Client: How can one small protein cover exposed aromatic rings while also satisfying the charged side chains around them? That is the problem at this site on the Holliday junction resolvase RuvC from an Acidimicrobiaceae bacterium.

The target is: MVCAGIDYSTLSPCICVFKKDGTITPSNCTFSFFALDKWRPRWSALQNVNAYKFPKELKDIDRYDYLAEWTVEQLRWYTGRVEKAILEDYSFGSTGRVFHIAENAGILKHVLKANKFQYETIAPTSIKKFATGKGNSNKEAMLEAWKNEPGTFDLVQETGNPAGDIVDSYFLCKYGVTQ

My starting 74-residue minibinder is: MITLADRDMIQEFFAFHWLYRVANPGPGAREKLRRATRAWAKEKVGIDDLSDTSPEGFKRQYLAQMAVVRRREQ

Consultant: Every structure and binding outcome here is computed, not measured. The binder's first helix lies across target Tyr52, Tyr66 and Trp70, while its third meets Glu73, Arg76 and Trp77. Each mutant is compared with the baseline, the best design so far.

Client: Assess whether glutamine in place of Glu56, with methionine in place of Lys59, damages binding.

Consultant: It does; predicted binding suffers. In the third helix, Glu56 rests against target Arg76 and hydrogen-bonds through its backbone to Glu73, while Lys59 lies against target Trp77. Both charges disappear and the mutant cannot be placed reliably, so neither substitution can be singled out.

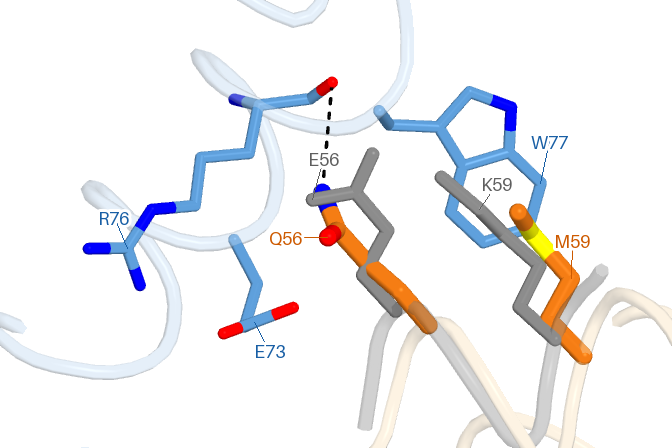
Gln56 and Met59 near target Glu73, Arg76 and Trp77, with old side chains gray, new ones orange and target residues blue. Here and below, any dashes link polar atoms that lie close in one sampled model; the discussion ignores those that don't recur across predictions.

Client: Describe the consequence of leucine in place of Lys59.

Consultant: Decline, predicted to be steep. Leucine might seem a natural partner for target Trp77, but no dependable binding arrangement emerges. Lysine's reach or charge probably matters.

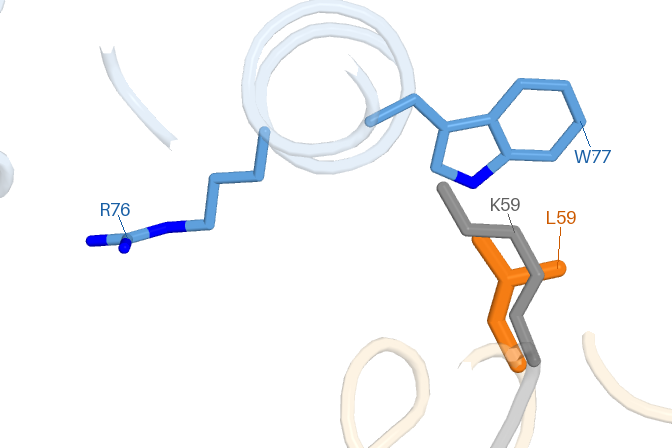
Leucine replacing Lys59, near target Arg76 and Trp77.

Client: I'm thinking about methionine in place of Arg21. Worth it?

Consultant: Probably not; binding is predicted to fall. Arg21, in the first helix, forms a salt bridge with target Asp65, whereas methionine finds no lasting partner. New contacts elsewhere, including binder Leu19 against target Leu58, apparently fail to compensate.

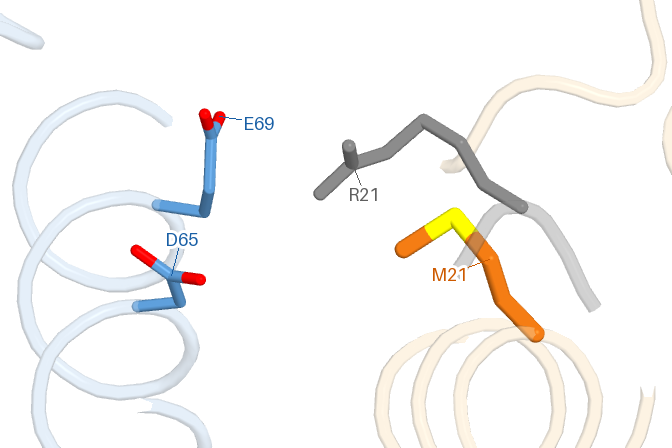
Methionine replacing Arg21, near target Asp65 and Glu69.

Client: Compare valine in place of Ile2 with the baseline. Which binds more tightly?

Consultant: The baseline, by prediction. Ile2, in the opening loop, touches target Trp77. Valine is one carbon smaller and may reach the ring less well, though its placement is too uncertain to tell.

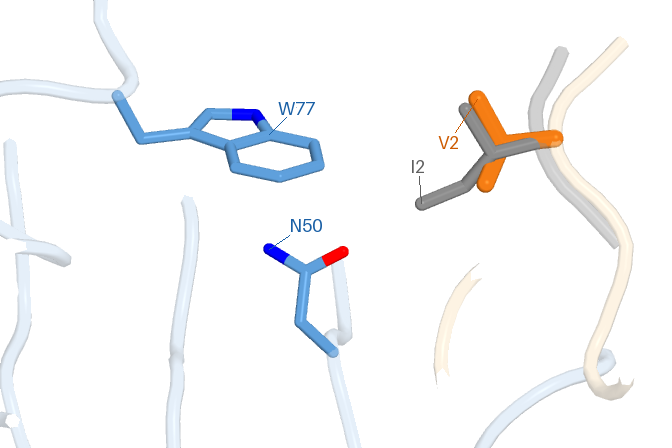
Valine replacing Ile2, overlaid on the baseline pose near target Asn50 and Trp77.

Client: Will tyrosine in place of Leu4 engage the target more strongly?

Consultant: No, less strongly in the prediction. Leu4, early in the first helix, nestles against target Arg40 and Pro41. A bulky ring may fit poorly there, but the model gives no trustworthy arrangement to inspect.

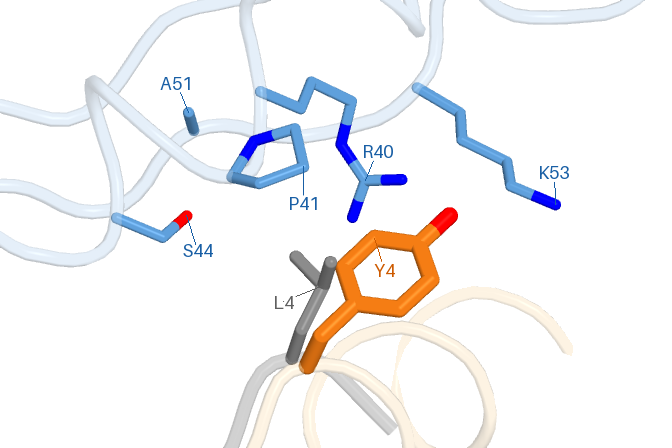
Tyrosine replacing Leu4, overlaid on the baseline pose near target Arg40, Pro41 and Ser44.

Client: Would glutamate in place of Arg7, with phenylalanine in place of Lys59, hurt the grip?

Consultant: Yes, it is expected to weaken binding greatly. Arg7, in the first helix, hydrogen-bonds to target Asn50 and the Val49 backbone. The pair reverses that residue's charge and removes the lysine beside target Trp77. No convincing complex results, and either substitution could be responsible.

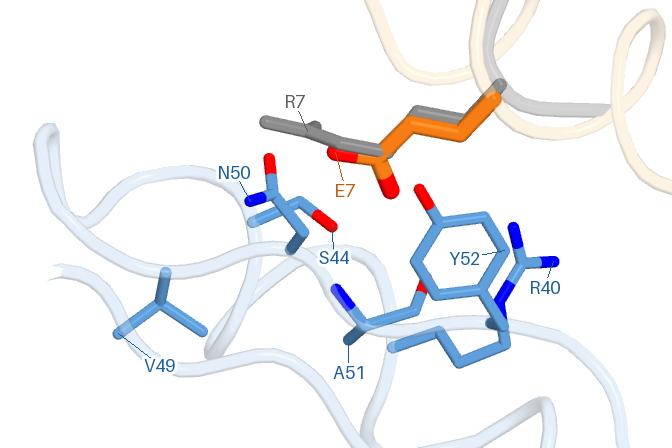
Glutamate replacing Arg7, overlaid on the baseline pose near target Val49, Asn50 and Tyr52.

Client: Assess whether arginine in place of Lys59 damages binding.

Consultant: It doesn't; predicted binding improves. Arginine keeps the contact with target Trp77 and adds a salt bridge to Glu73, although binder Glu56 loses touch with target Arg76. Its long chain and flat, charged tip plausibly suit a ring with an acid nearby. Arg59 joins the baseline.

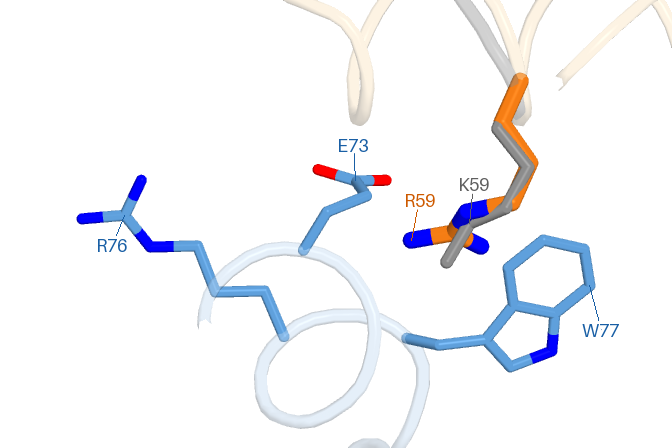
Arginine replacing Lys59, near target Glu73, Arg76 and Trp77.

Client: What is the effect of tyrosine in place of Asp8?

Consultant: None, as predicted. This first-helix position trades a salt bridge with target Arg40 for packing against Arg40 and Ser44, and neighboring contacts rearrange. The gains and losses seem to balance, so Asp8 stays.

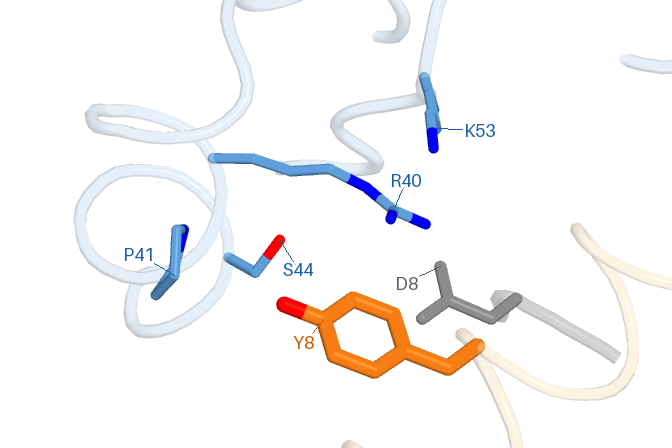
Tyrosine replacing Asp8, near target Arg40, Pro41 and Ser44.

Client: Is phenylalanine in place of Ile2, with isoleucine in place of Leu4, worth it?

Consultant: Probably not; a large fall in binding is predicted. Phe2 still touches target Trp77, while Ile4 meets Pro41 and Ser44 instead of Arg40 and Pro41. Such modest contact changes don't explain the drop.

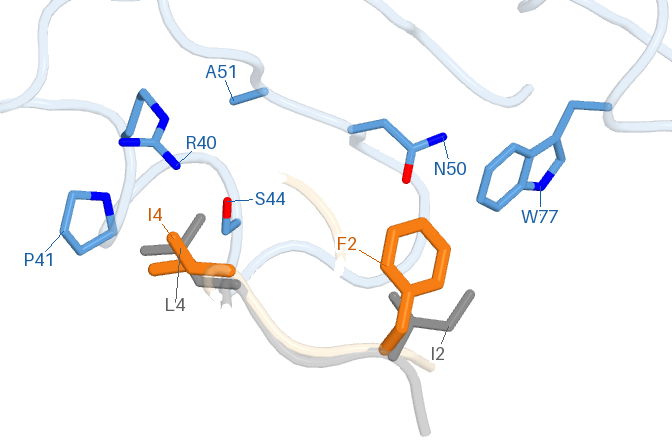
Phe2 and Ile4 replacing isoleucine and leucine, near target Arg40, Pro41, Ser44 and Trp77.

Client: Which binds more tightly, the baseline or a mutant with aspartate in place of Leu4?

Consultant: The baseline, by a wide predicted margin. Aspartate loses leucine's packing and finds no stable partner, despite the positive charge of target Arg40. The binder shifts, and its Asp8 loses the bridge to that arginine. This spot seems to favor nonpolar contact.

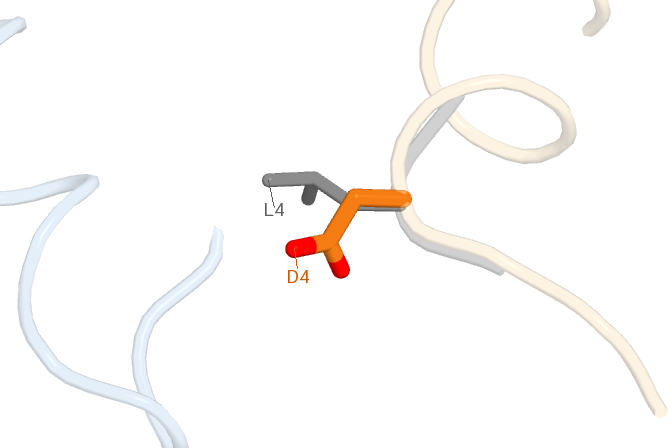
Aspartate replacing Leu4, with the old binder overlaid on the new pose and no target residue close enough to draw.

Client: Will leucine in place of Ser51, with proline in place of Arg59, strengthen the interaction?

Consultant: No, it is modelled as far weaker, with no reliable placement. Ser51 sits in a loop without persistent target contact, whereas Arg59 engages target Glu73 and Trp77. Proline removes the charge and can disrupt a helix, making it the likelier cause, though it isn't examined alone.

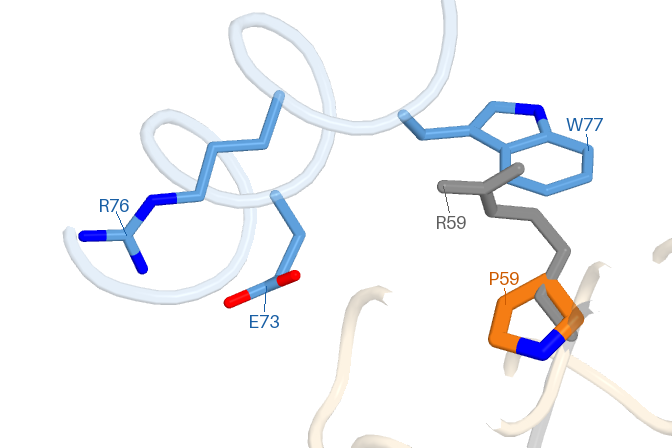
Proline replacing Arg59, near target Glu73, Arg76 and Trp77.

Client: Would leucine in place of Trp18 hurt the grip?

Consultant: Yes, predicted binding weakens sharply. From the first helix, Trp18 spans target Leu58, Asp62, Tyr66 and Glu69 and hydrogen-bonds to Asp65. Leucine retains only Tyr66 and Glu69, lacking both the broad ring and its hydrogen-bond donor.

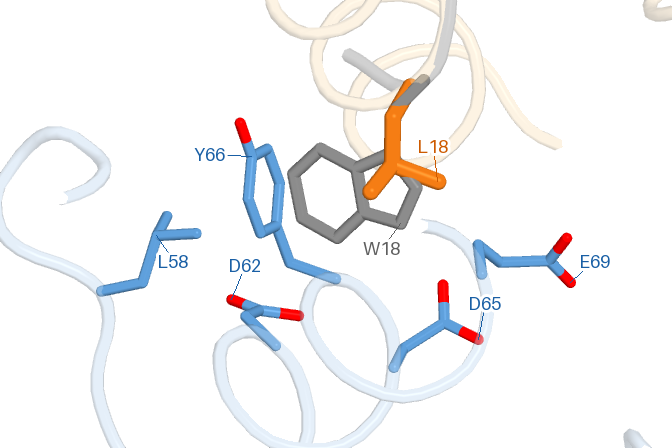
Leucine replacing Trp18, near target Leu58, Asp62, Asp65, Tyr66 and Glu69.

Client: Assess whether valine in place of Ala15 damages binding.

Consultant: It does; predicted binding suffers badly. Ala15, in the first helix, only grazes target Tyr66. Valine makes fuller contact, but binder Arg21 loses its bridge to target Asp65. The branched side chain may prevent the helix from seating properly.

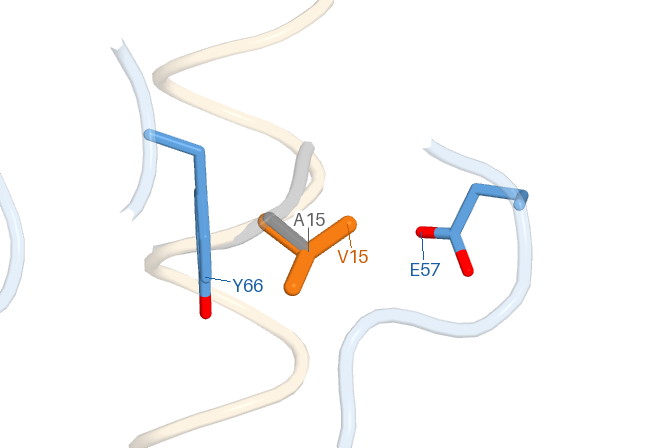
Valine replacing Ala15, near target Glu57 and Tyr66.

Client: Give me a word for arginine in place of Leu4, with isoleucine in place of Asp8.

Consultant: Decline, and a large one by prediction. Arg4 hydrogen-bonds to the target backbone at Ser44, Leu46 and Val49, but leucine's packing and Asp8's salt bridge are gone, and Ile8 holds nothing consistently. The binder shifts, and the new hydrogen bonds apparently cannot offset the combined losses.

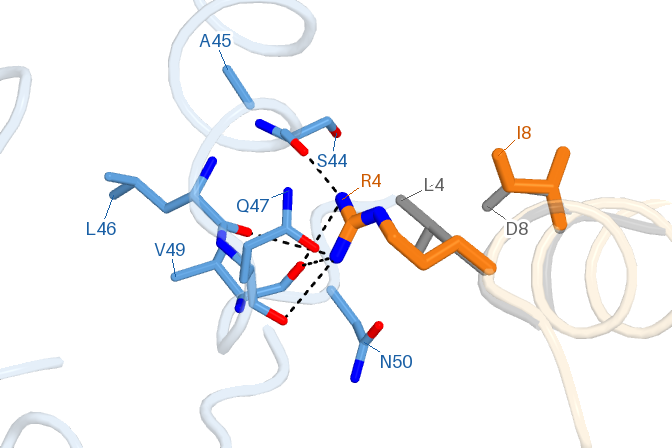
Arg4 and Ile8 replacing leucine and aspartate, with the old binder overlaid on the new pose near target Ser44, Leu46 and Val49.

Client: I'm considering tryptophan in place of Leu4. Worth it?

Consultant: Probably not; binding is expected to fall steeply. Tryptophan leaves target Arg40 and Pro41 to touch and hydrogen-bond with Ser44. Binder Gln11 also loses target Lys53, and binder Trp18 its hydrogen bond to target Asp65, suggesting that the bulk unsettles the whole helix.

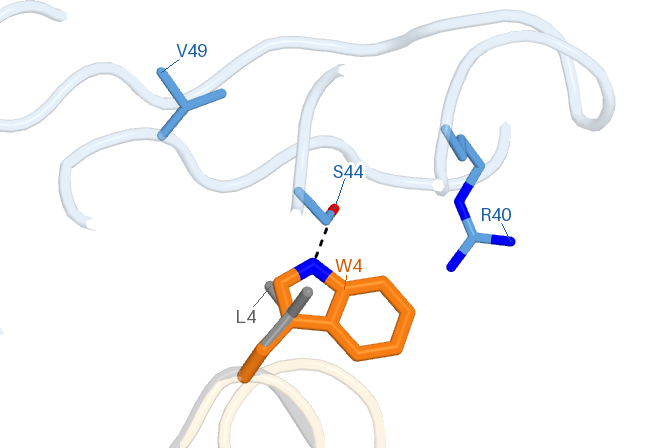
Tryptophan replacing Leu4, with the old binder overlaid on the new pose near target Arg40, Ser44 and Val49.

Client: Compare threonine in place of Arg7 with the baseline. Which binds more tightly?

Consultant: The threonine mutant, according to the prediction. It gives up arginine's contacts with target Asn50 and settles against Tyr52. Binder Leu4 also gains target Ser44, and binder Glu56 regains target Arg76, so the compact residue may allow a snugger fit. Thr7 joins Arg59 in the baseline.

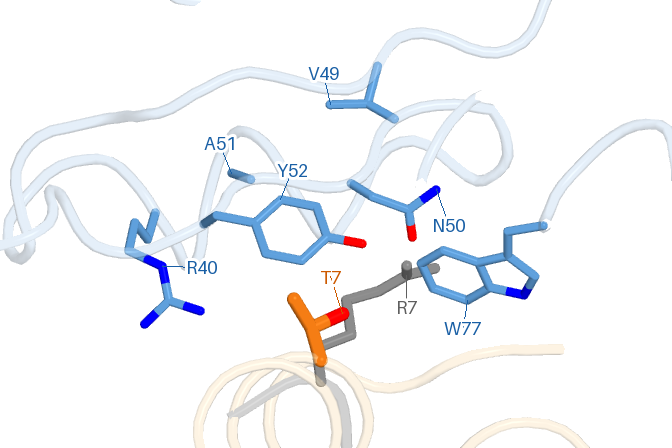
Threonine replacing Arg7, near target Asn50, Tyr52 and Trp77.

Client: Will histidine in place of Gln11, with glutamate in place of Arg35, engage the target more strongly?

Consultant: Yes, more strongly in the model. In the first helix, His11 keeps glutamine's contact with target Tyr52, lets go of Lys53 and hydrogen-bonds to Tyr66. A polar ring plausibly suits those tyrosines. Position 35, in the second helix, has no sustained target contact either way, but its contribution cannot be separated. Both substitutions enter the baseline.

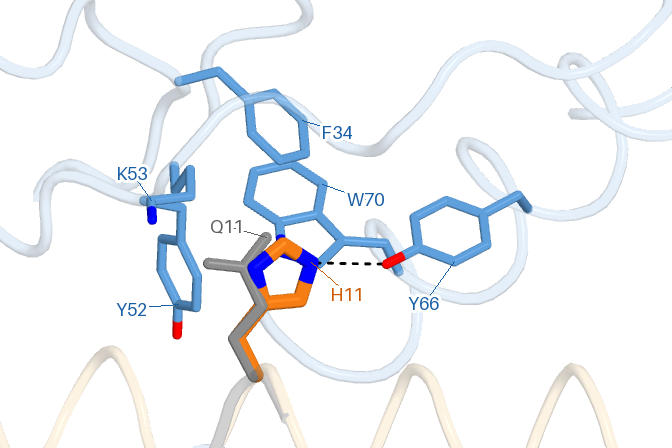
Histidine replacing Gln11, near target Tyr52, Lys53 and Tyr66.

Client: Would proline in place of Ile10 hurt the grip?

Consultant: Yes, severely, by prediction. Ile10 rests against target Trp77, and with proline the binder has no dependable placement. Proline lacks the backbone hydrogen that helices rely on, so it may distort the first helix as well as removing that packing.

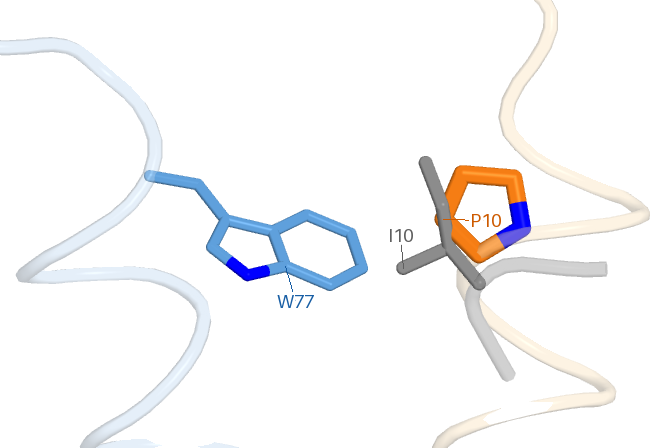
Proline replacing Ile10, near target Trp77.

Client: Which design comes out best overall?

Consultant: The one carrying Thr7, His11, Glu35 and Arg59. It is predicted to bind far better than the starting design, with a confidently modelled interface.

Its sequence is: MITLADTDMIHEFFAFHWLYRVANPGPGAREKLREATRAWAKEKVGIDDLSDTSPEGFRRQYLAQMAVVRRREQ

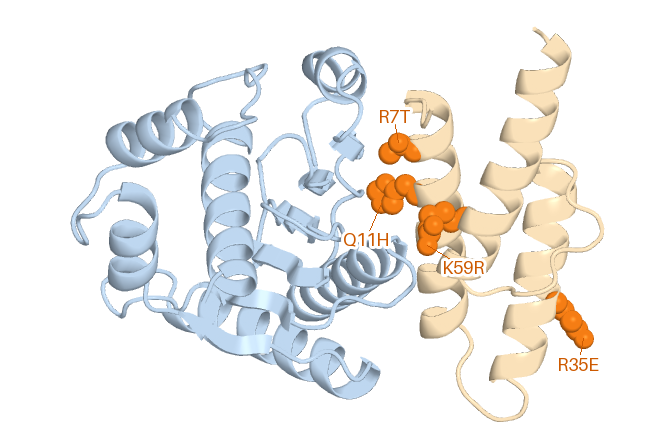
The final complex, with the target pale blue, the binder pale orange and side chains that differ from the start as orange spheres.

Client: So what does this target want from a binder?

Consultant: The predictions favor covering target Trp77 with binder Ile2, Ile10 and Arg59. In the final model, that arginine hydrogen-bonds to the target Arg76 backbone instead of bridging to Glu73, so its advantage may lie in being long and polar rather than in one particular pairing.

Along the binder's first helix, they favor leucine at 4, compact threonine at 7 and small alanine at 15, with histidine at 11 supported only alongside Glu35. Position 8 accepts aspartate or tyrosine against target Arg40. Binder Trp18 supplies a broad ring and a hydrogen bond to target Asp65, which binder Arg21 also engages. Binder Phe14, never varied, covers target Tyr66, Glu69, Trp70 and Glu73.

The predictions disfavor prolines replacing helical contact residues, nonpolar replacements at 21 or 59, charge or large rings at 4, extra bulk at 15, and smaller side chains at 2 or 18.